# Reshaping a minibinder for CarD, swap by swap

A phenylalanine on a strand of CarD, a bacterial transcription factor that binds RNA polymerase, offered its ring to a cluster of side chains from a 78-residue designed minibinder.

Target sequence: MFKIGDRAVYPTQGLGVIEAIEAREFSGQHNKFYVLKIVDSDMTIMVPVTNAAQVGLRTVIERDQVSTIYTTLGEKQENGGAVASWSRRQREYNEKIKSGDLLEVAQVLRELYLIKEGKDLSYGEKKVLDLARRLLVKELAFAEGSEEQQVAERVESIFVN

Starting binder: MISYVVEFRGKFYERETKEEALKLKKKLDKKFDPNNPEDKKHPNGLMGPVIFKTKKGEPPVIIYNKKKRKMKSLPPPQ

The predicted pose of the binder on its target:
């Protein structure tokens, strides 16, 4: 149960603040909605309180989970040079990002950075990389109490030799 | 499993088909007045009634940009 002032994460949309809890009439019944303002965005999401868990609205990861995210980003795998088709990868990335699990978002970002080491990313790959990076950096920065630029540089440095 | 919801003045009206929702929207459009204080209270107050898709019987998740005056529903979870 969130209260006004709480930080919350909406899958694919990212970190926001609960600015209000408002009632609306739906089918003759009053329903409460969280009013979630997405950080650094003009976007606001009204989330039915009764569906919040089902849609994946969650709290920010705990500080003690931050190291696990960085560890996941730093994992390396050799696959003999075989990369799945873009169609297959796009589906997998979408599923992982929609899951709302920050570890899965980190896996998407790691894979795209590793592919980038070998070749230029396509427009579609760049779009997914930018989304995954933004989602990850904003939540990590809040969870660890660091500036976003510092976190962004730290994440980037994992993949630069 | 999909239904259509018309939102006007903070109320959601559920309909089973898009055609029924459009019919209701046309009716409510006649009541919309951008100078009416009631219409100004709501996120879509300068746009009039808006139609969203949702899972039948469930209120929609709505994402909106107040600055650009755009609203839409987000997909139901799978």
């Amino acid at each position: 149960m969130f209260k006004i002032g709480d930080r919350a994460v909406y899958p694919t949309q990212g970190l926001g603040v609960i600015e209000a809890i408002e009632a609306r009439e739906f089918s003759g019944q009053h329903n409460k909605f969280y009013v979630l303002k997405i950080v650094d965005s003009d976007m606001t999401i009204m989330v039915p309180v009764t569906n919040a868990a089902q849609v994946g609205l969650r709290t920010v990861i705990e500080r003690d989970q931050v190291s696990t995210i960085y560890t996941t980003l730093g994992e390396k795998q050799e696959n003999g040079g075989a990369v799945a088709s873009w169609s297959r990868r796009q589906r997998e990335y979408n599923e992982k990002i929609k899951s709302g699990d920050l570890l899965e978002v980190a896996q998407v970002l790691r894979e795209l950075y590793l592919i980038k080491e070998g070749k230029d990313l396509s427009y579609g790959e760049k779009k997914v990389l930018d989304l995954a990076r933004r989602l990850l950096v904003k939540e990590l920065a809040f969870a660890e109490g660091s500036e976003e630029q510092q976190v962004a540089e730290r994440v980037e440095s994992i993949f630069v030799n | 499993m999909i239904s259509y919801v018309v939102e006007f003045r903070g109320k959601f009206y559920e309909r089973e088909t898009k055609e029924e929702a459009l019919k209701l929207k046309k009716k409510l459009d006649k009541k919309f007045d951008p100078n009416n204080p009631e219409d100004k209270k709501h996120p879509n107050g300068l746009m009039g009634p808006v139609i969203f898709k949702t899972k039948k019987g469930e209120p929609p998740v709505i994402i909106y940009n107040k600055k650009k005056r755009k609203m839409k529903s987000l997909p139901p979870p799978q």

That ring, CarD's F26, lay against binder residues V5, F12, E14 and P59. Nearby, the binder strand carrying I62 and Y64 paired with the backbone of CarD's M46 and T44.

Each variant was built from the baseline, the best design up to that point, and compared with it. All structures, and all verdicts on whether a swap helped, hurt or left binding alone, came from computation rather than measurement.

## E58Q and P77L

In the binder's loops, E58 hydrogen-bonded to CarD's N51 and P77 rested on CarD's V55. The variant ranked about level, so the baseline stayed. Q58 and L77 only grazed the target, suggesting that neither original contact was essential.

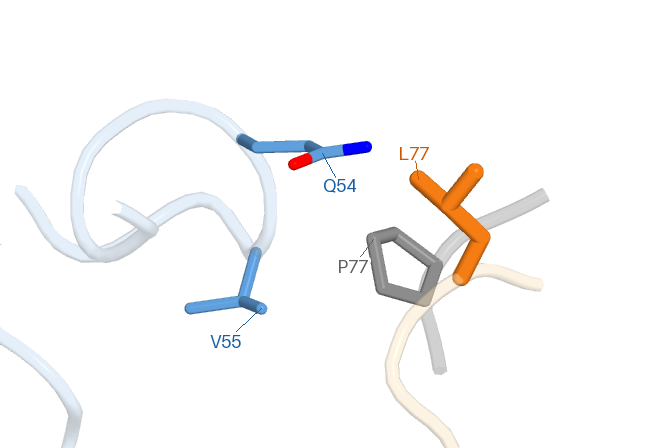
P77L beside CarD's Q54 and V55, with the old side chain gray, the new one orange and target residues blue. The close-ups each come from a single predicted structure, whose polar contacts are dashed; some don't hold up in repeat predictions, and the text doesn't count them.

## V61M and I62N

Binder loop residue V61 sat against CarD's Y10 and P48, while I62 paired with the backbone of CarD's M46. Predicted binding was far weaker, and the swaps were dropped. No reliable pose emerged. Methionine may have been too long, or asparagine a poor strand former.

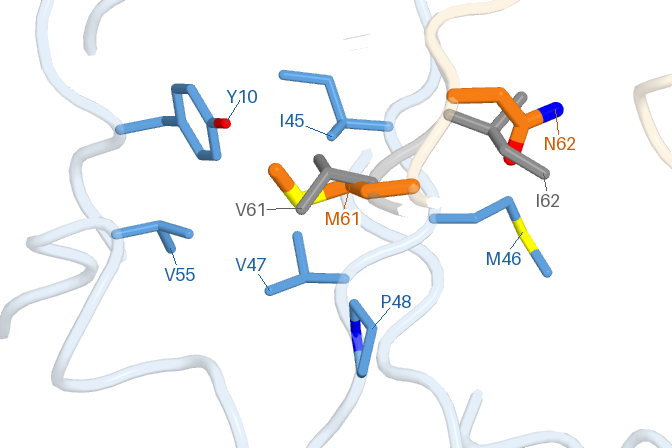
V61M and I62N with CarD's Y10, M46, P48 and neighbors.

## F12I and K67Y

On the binder's second strand, F12 touched CarD's R24, F26 and F33 and bonded to its E25 backbone. Loop residue K67 met CarD's D42. This variant ranked far lower and was discarded. It could not be placed with confidence, so loss of the aromatic ring is only a plausible cause.

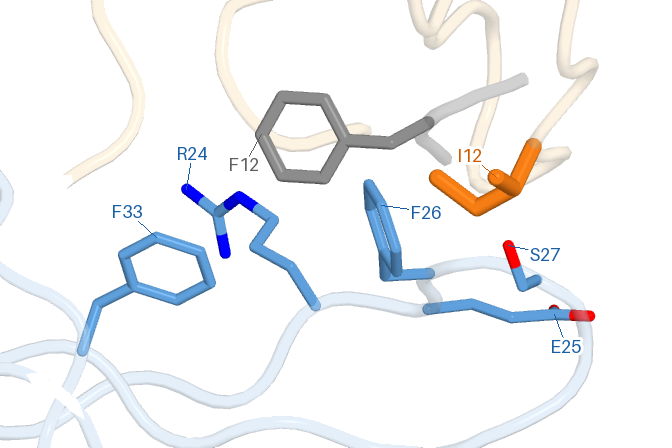
F12I, overlaid on the earlier pose, with CarD's R24, F26 and F33.

## E58V and I63Y

Binder E58 bonded to CarD's N51, and I63, on the fourth strand, lay against target residues Q13, M43 and I45. The pair was expected to reduce affinity and was not kept. V58 made only glancing contact. Y63 added a hydrogen bond to CarD's Y10, but binder K11 and F12 lost their links to CarD's E25, perhaps because the larger ring nudged the binder.

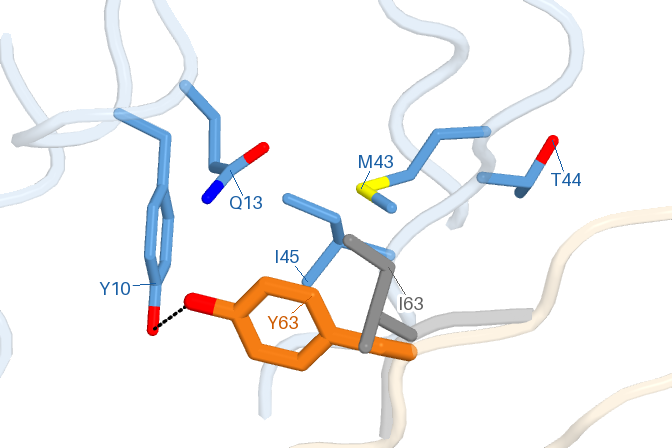
I63Y among CarD's Y10, Q13, M43 and I45.

## K11R and P77S

K11, on the binder's second strand, formed a salt bridge with CarD's E25, and P77 touched CarD's V55. Together the swaps were predicted to be very damaging, and the baseline held. There was no trustworthy pose to explain why, even though arginine preserved the positive charge.

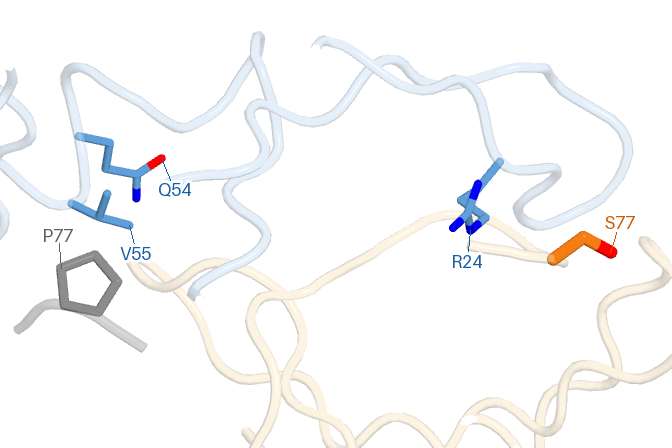
P77S, overlaid on the earlier pose, with CarD's R24, Q54 and V55.

## E14M and I62L

Both binder positions were in strands, with E14 against CarD's F26 and I62 paired with CarD's M46. The variant ranked lower and was set aside. The new residues kept those contacts, and binder H42 reached CarD's R24, but K11 and F12 again let go of CarD's E25. That loss may have outweighed the gains.

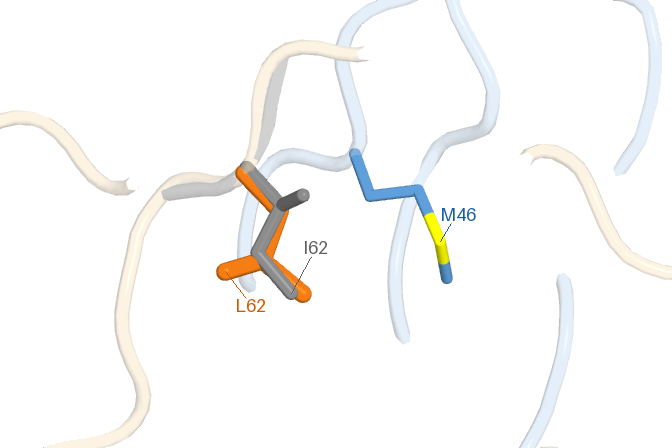
I62L next to CarD's M46.

## E7Y and F32Y

Neither E7, on the binder's first strand, nor F32, in a loop, had lasting contact with the target. Predicted binding was stronger, and this became the baseline. Y7 lay against CarD's R24 and hydrogen-bonded to it, while Y32 stayed off the interface and E58 lost its bond to CarD's N51. Tyrosine suits arginine, offering both a flat ring and a hydroxyl, so Y7 was the likelier contributor, though it was not tested alone.

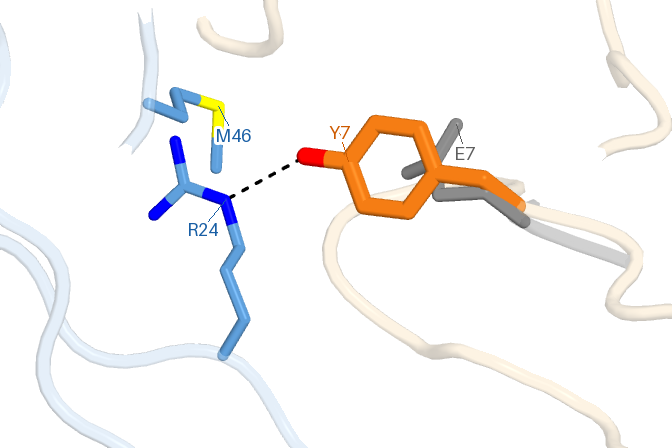
E7Y with CarD's R24 and M46.

## E58Q and P76M

Binder E58 now only brushed CarD's F26 and N51, and P76, in the tail, made no consistent contact. The swaps were expected to enhance affinity, and both entered the baseline. Q58 remained peripheral, whereas M76 settled against CarD's helical N51 and V55. A flexible, nonpolar side chain plausibly reached surface that proline could not, although Q58 may have contributed too.

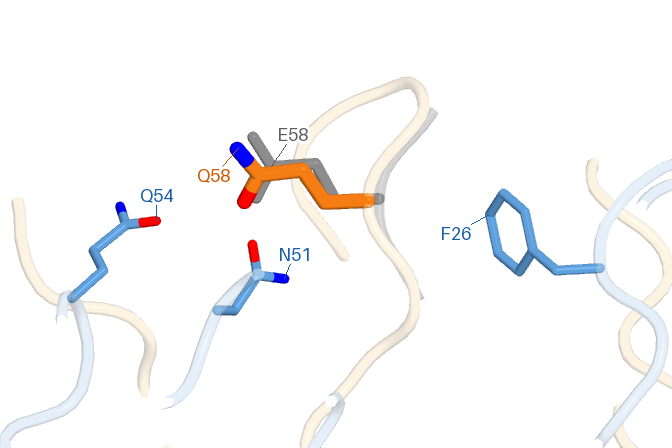
E58Q near CarD's F26, N51 and Q54.

## Q58F and I62R

Binder Q58 skimmed CarD's F26, N51 and Q54, and I62 held the backbone of CarD's M46. With weaker predicted binding, this pair was left behind. F58 leaned on CarD's N51 and R62 on its M46, but binder Y64 lost its packing against target T44 and M46. The long arginine may have displaced the tyrosine.

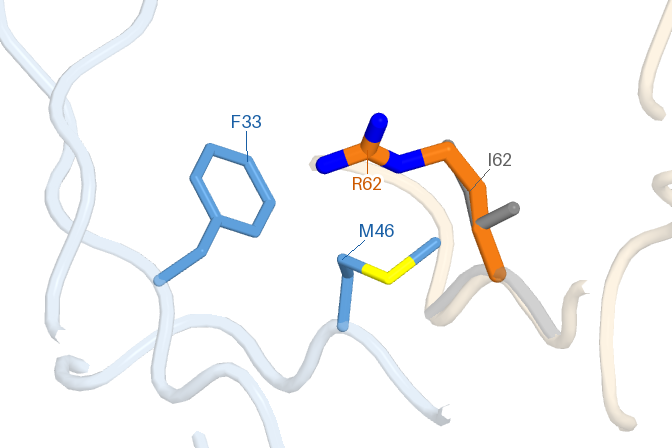
I62R beside CarD's F33 and M46.

## Y64F and M76P

Binder Y64 covered CarD's T44 and M46, and M76 touched CarD's N51 and V55. The result ranked lower and was not adopted. F64 retained the tyrosine's contacts, while P76 had no lasting ones, and binder P77 slipped off CarD's Q54. This pointed toward the lost methionine, without ruling out a role for the hydroxyl.

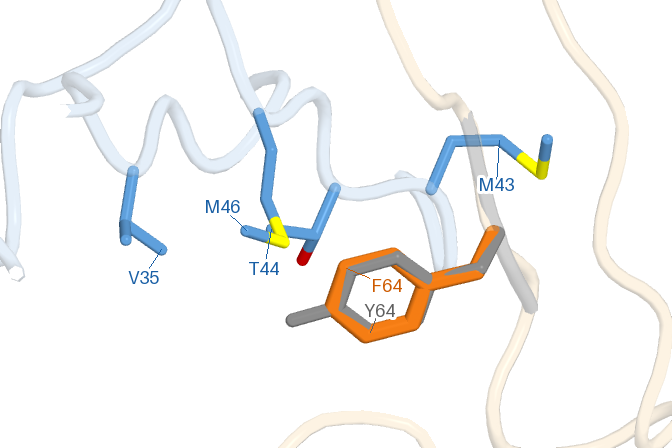
Y64F with CarD's V35, M43, T44 and M46.

## Q58S and Y64S

Serines replaced binder Q58, at the rim, and Y64, over CarD's T44 and M46. The change was predicted to be damaging, leaving the baseline in place. S64 kept the backbone bond but lost the packing, and binder F12 lost backbone bonds to CarD's E25 and S27. Serine was probably too small to cover the target strand.

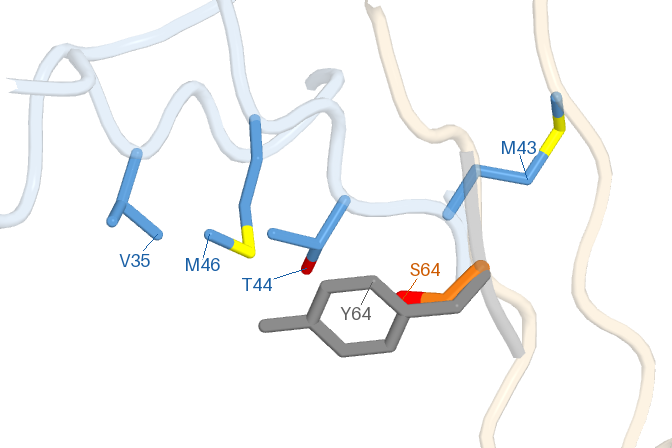
Y64S with CarD's V35, M43, T44 and M46.

## Q58N and L74K

Binder Q58 touched the target lightly, while loop residue L74 nestled against CarD's Y10 and I45. Predicted binding fell steeply, and neither swap was kept. N58 only grazed CarD's F26, and K74 scarcely reached its Y10. A charged amine likely made a poor substitute for leucine on this hydrophobic patch.

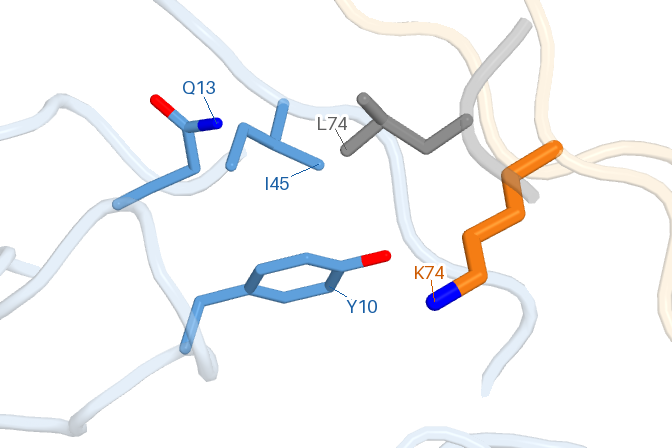
L74K near CarD's Y10, Q13 and I45.

## V61A and Y64T

Binder V61 rested on CarD's Y10 and P48, and Y64 on CarD's T44 and M46. The variant ranked far below the baseline and was dropped. A61 made only faint contact, T64 kept just its backbone bond, and Y7 lost its hydrogen bond to CarD's R24. Shrinking both side chains probably left the interface underfilled.

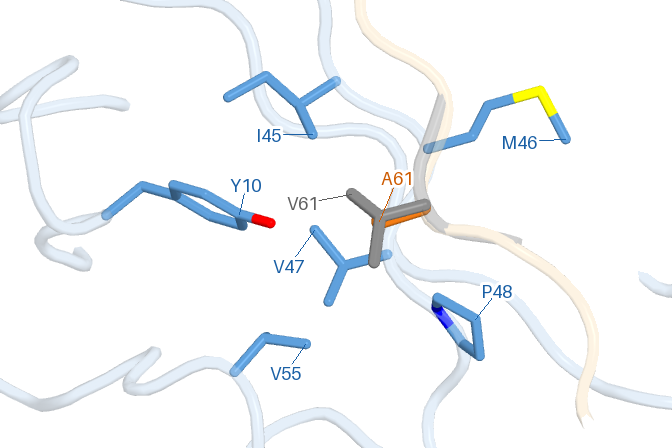
V61A with CarD's Y10, M46, P48 and neighbors.

## G10W and P77D

Binder loop residue G10 hovered by CarD's R24 and E25, and P77 lay on CarD's Q54 and V55. These swaps were expected to reduce affinity and were not carried forward. W10 packed against CarD's R24 and D77 hydrogen-bonded to its Q54, so the new contacts did not explain the drop. Losing glycine's flexibility or proline's packing might have mattered.

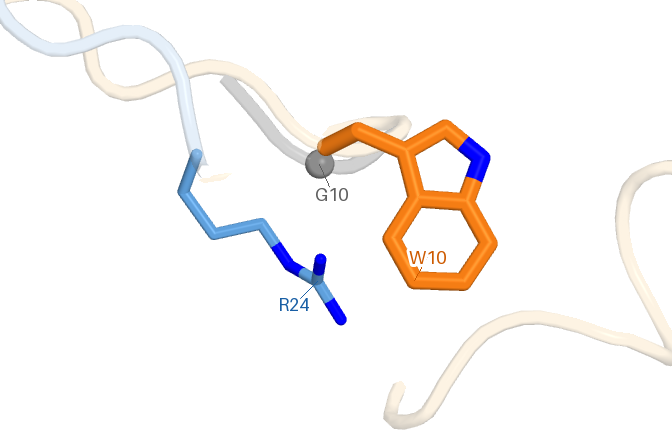
G10W beside CarD's R24.

## K53E and M76P

K53, on the binder's third strand, had no stable target contact, while M76 met CarD's N51 and V55. Predicted binding was much weaker, so the baseline stood. Neither new residue engaged the target, and the pose shifted. The fall exceeded that of the earlier M76P variant, hinting at an indirect cost from the charge reversal.

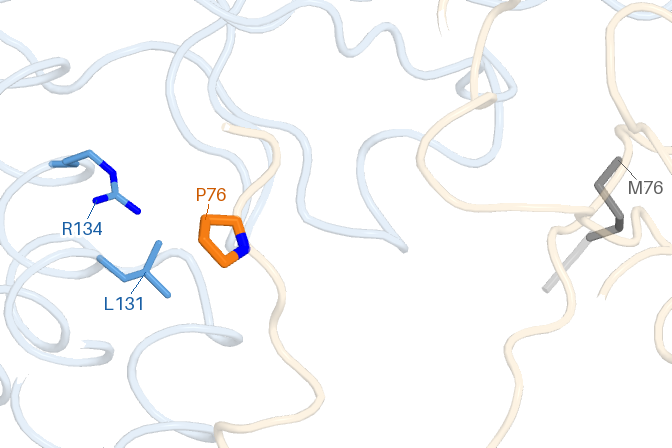
M76P, with the old binder overlaid on the new pose, and CarD's L131 and R134.

## G10D and P59L

Binder G10 lightly touched CarD's R24 and E25, and loop residue P59 sat among target F26, N31, F33 and P48. The pair was predicted to be advantageous and became the baseline. D10 formed a backbone hydrogen bond with CarD's E25, and L59 kept all of proline's partners. Binder Y7 also reached CarD's M46, though F12 lost its bond to target S27 and V61 left target P48. Leucine may have filled the hollow better, and aspartate may have suited the turn, but their effects were not separated.

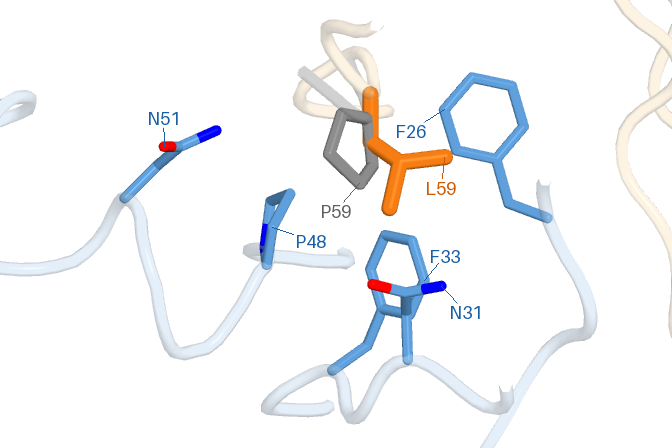
P59L among CarD's F26, N31, F33 and P48.

## The final design: E7Y, G10D, F32Y, E58Q, P59L and P76M

That last baseline was the best overall. It ranked far higher than the start, with a confidently predicted interface.

Final binder: MISYVVYFRDKFYERETKEEALKLKKKLDKKYDPNNPEDKKHPNGLMGPVIFKTKKGQLPVIIYNKKKRKMKSLPMPQ

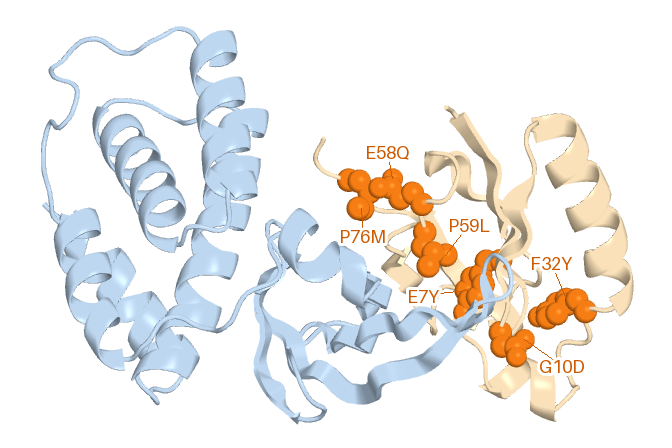
The final complex, with CarD pale blue, the binder pale orange and side chains that differ from the start as orange spheres.

## What CarD wanted from a binder

The predictions favored backbone pairing along two target strands: binder D10 and F12 with CarD's E25, and binder I62 and Y64 with CarD's M46 and T44. Binder K11 and K67 added salt bridges to target E25 and D42.

Around that frame, the favored side chains were mostly aromatic or hydrophobic. Binder Y7 met CarD's R24, while F12 and L59 covered CarD's F26 and F33. Medium-sized V61, I63 and L74 lined the patch around target Y10 and I45, Y64 laid a ring over target T44 and M46, and M76 reached target N51 and V55.

The predictions disfavored variants that shrank binder V61 or Y64, enlarged V61 or I63, replaced F12 or I62, charged position 74, or restored proline at 76. Because swaps came in pairs, each of these remained an inference. New contacts alone were not enough: several lower-ranked variants gained some while loosening their hold on CarD's E25.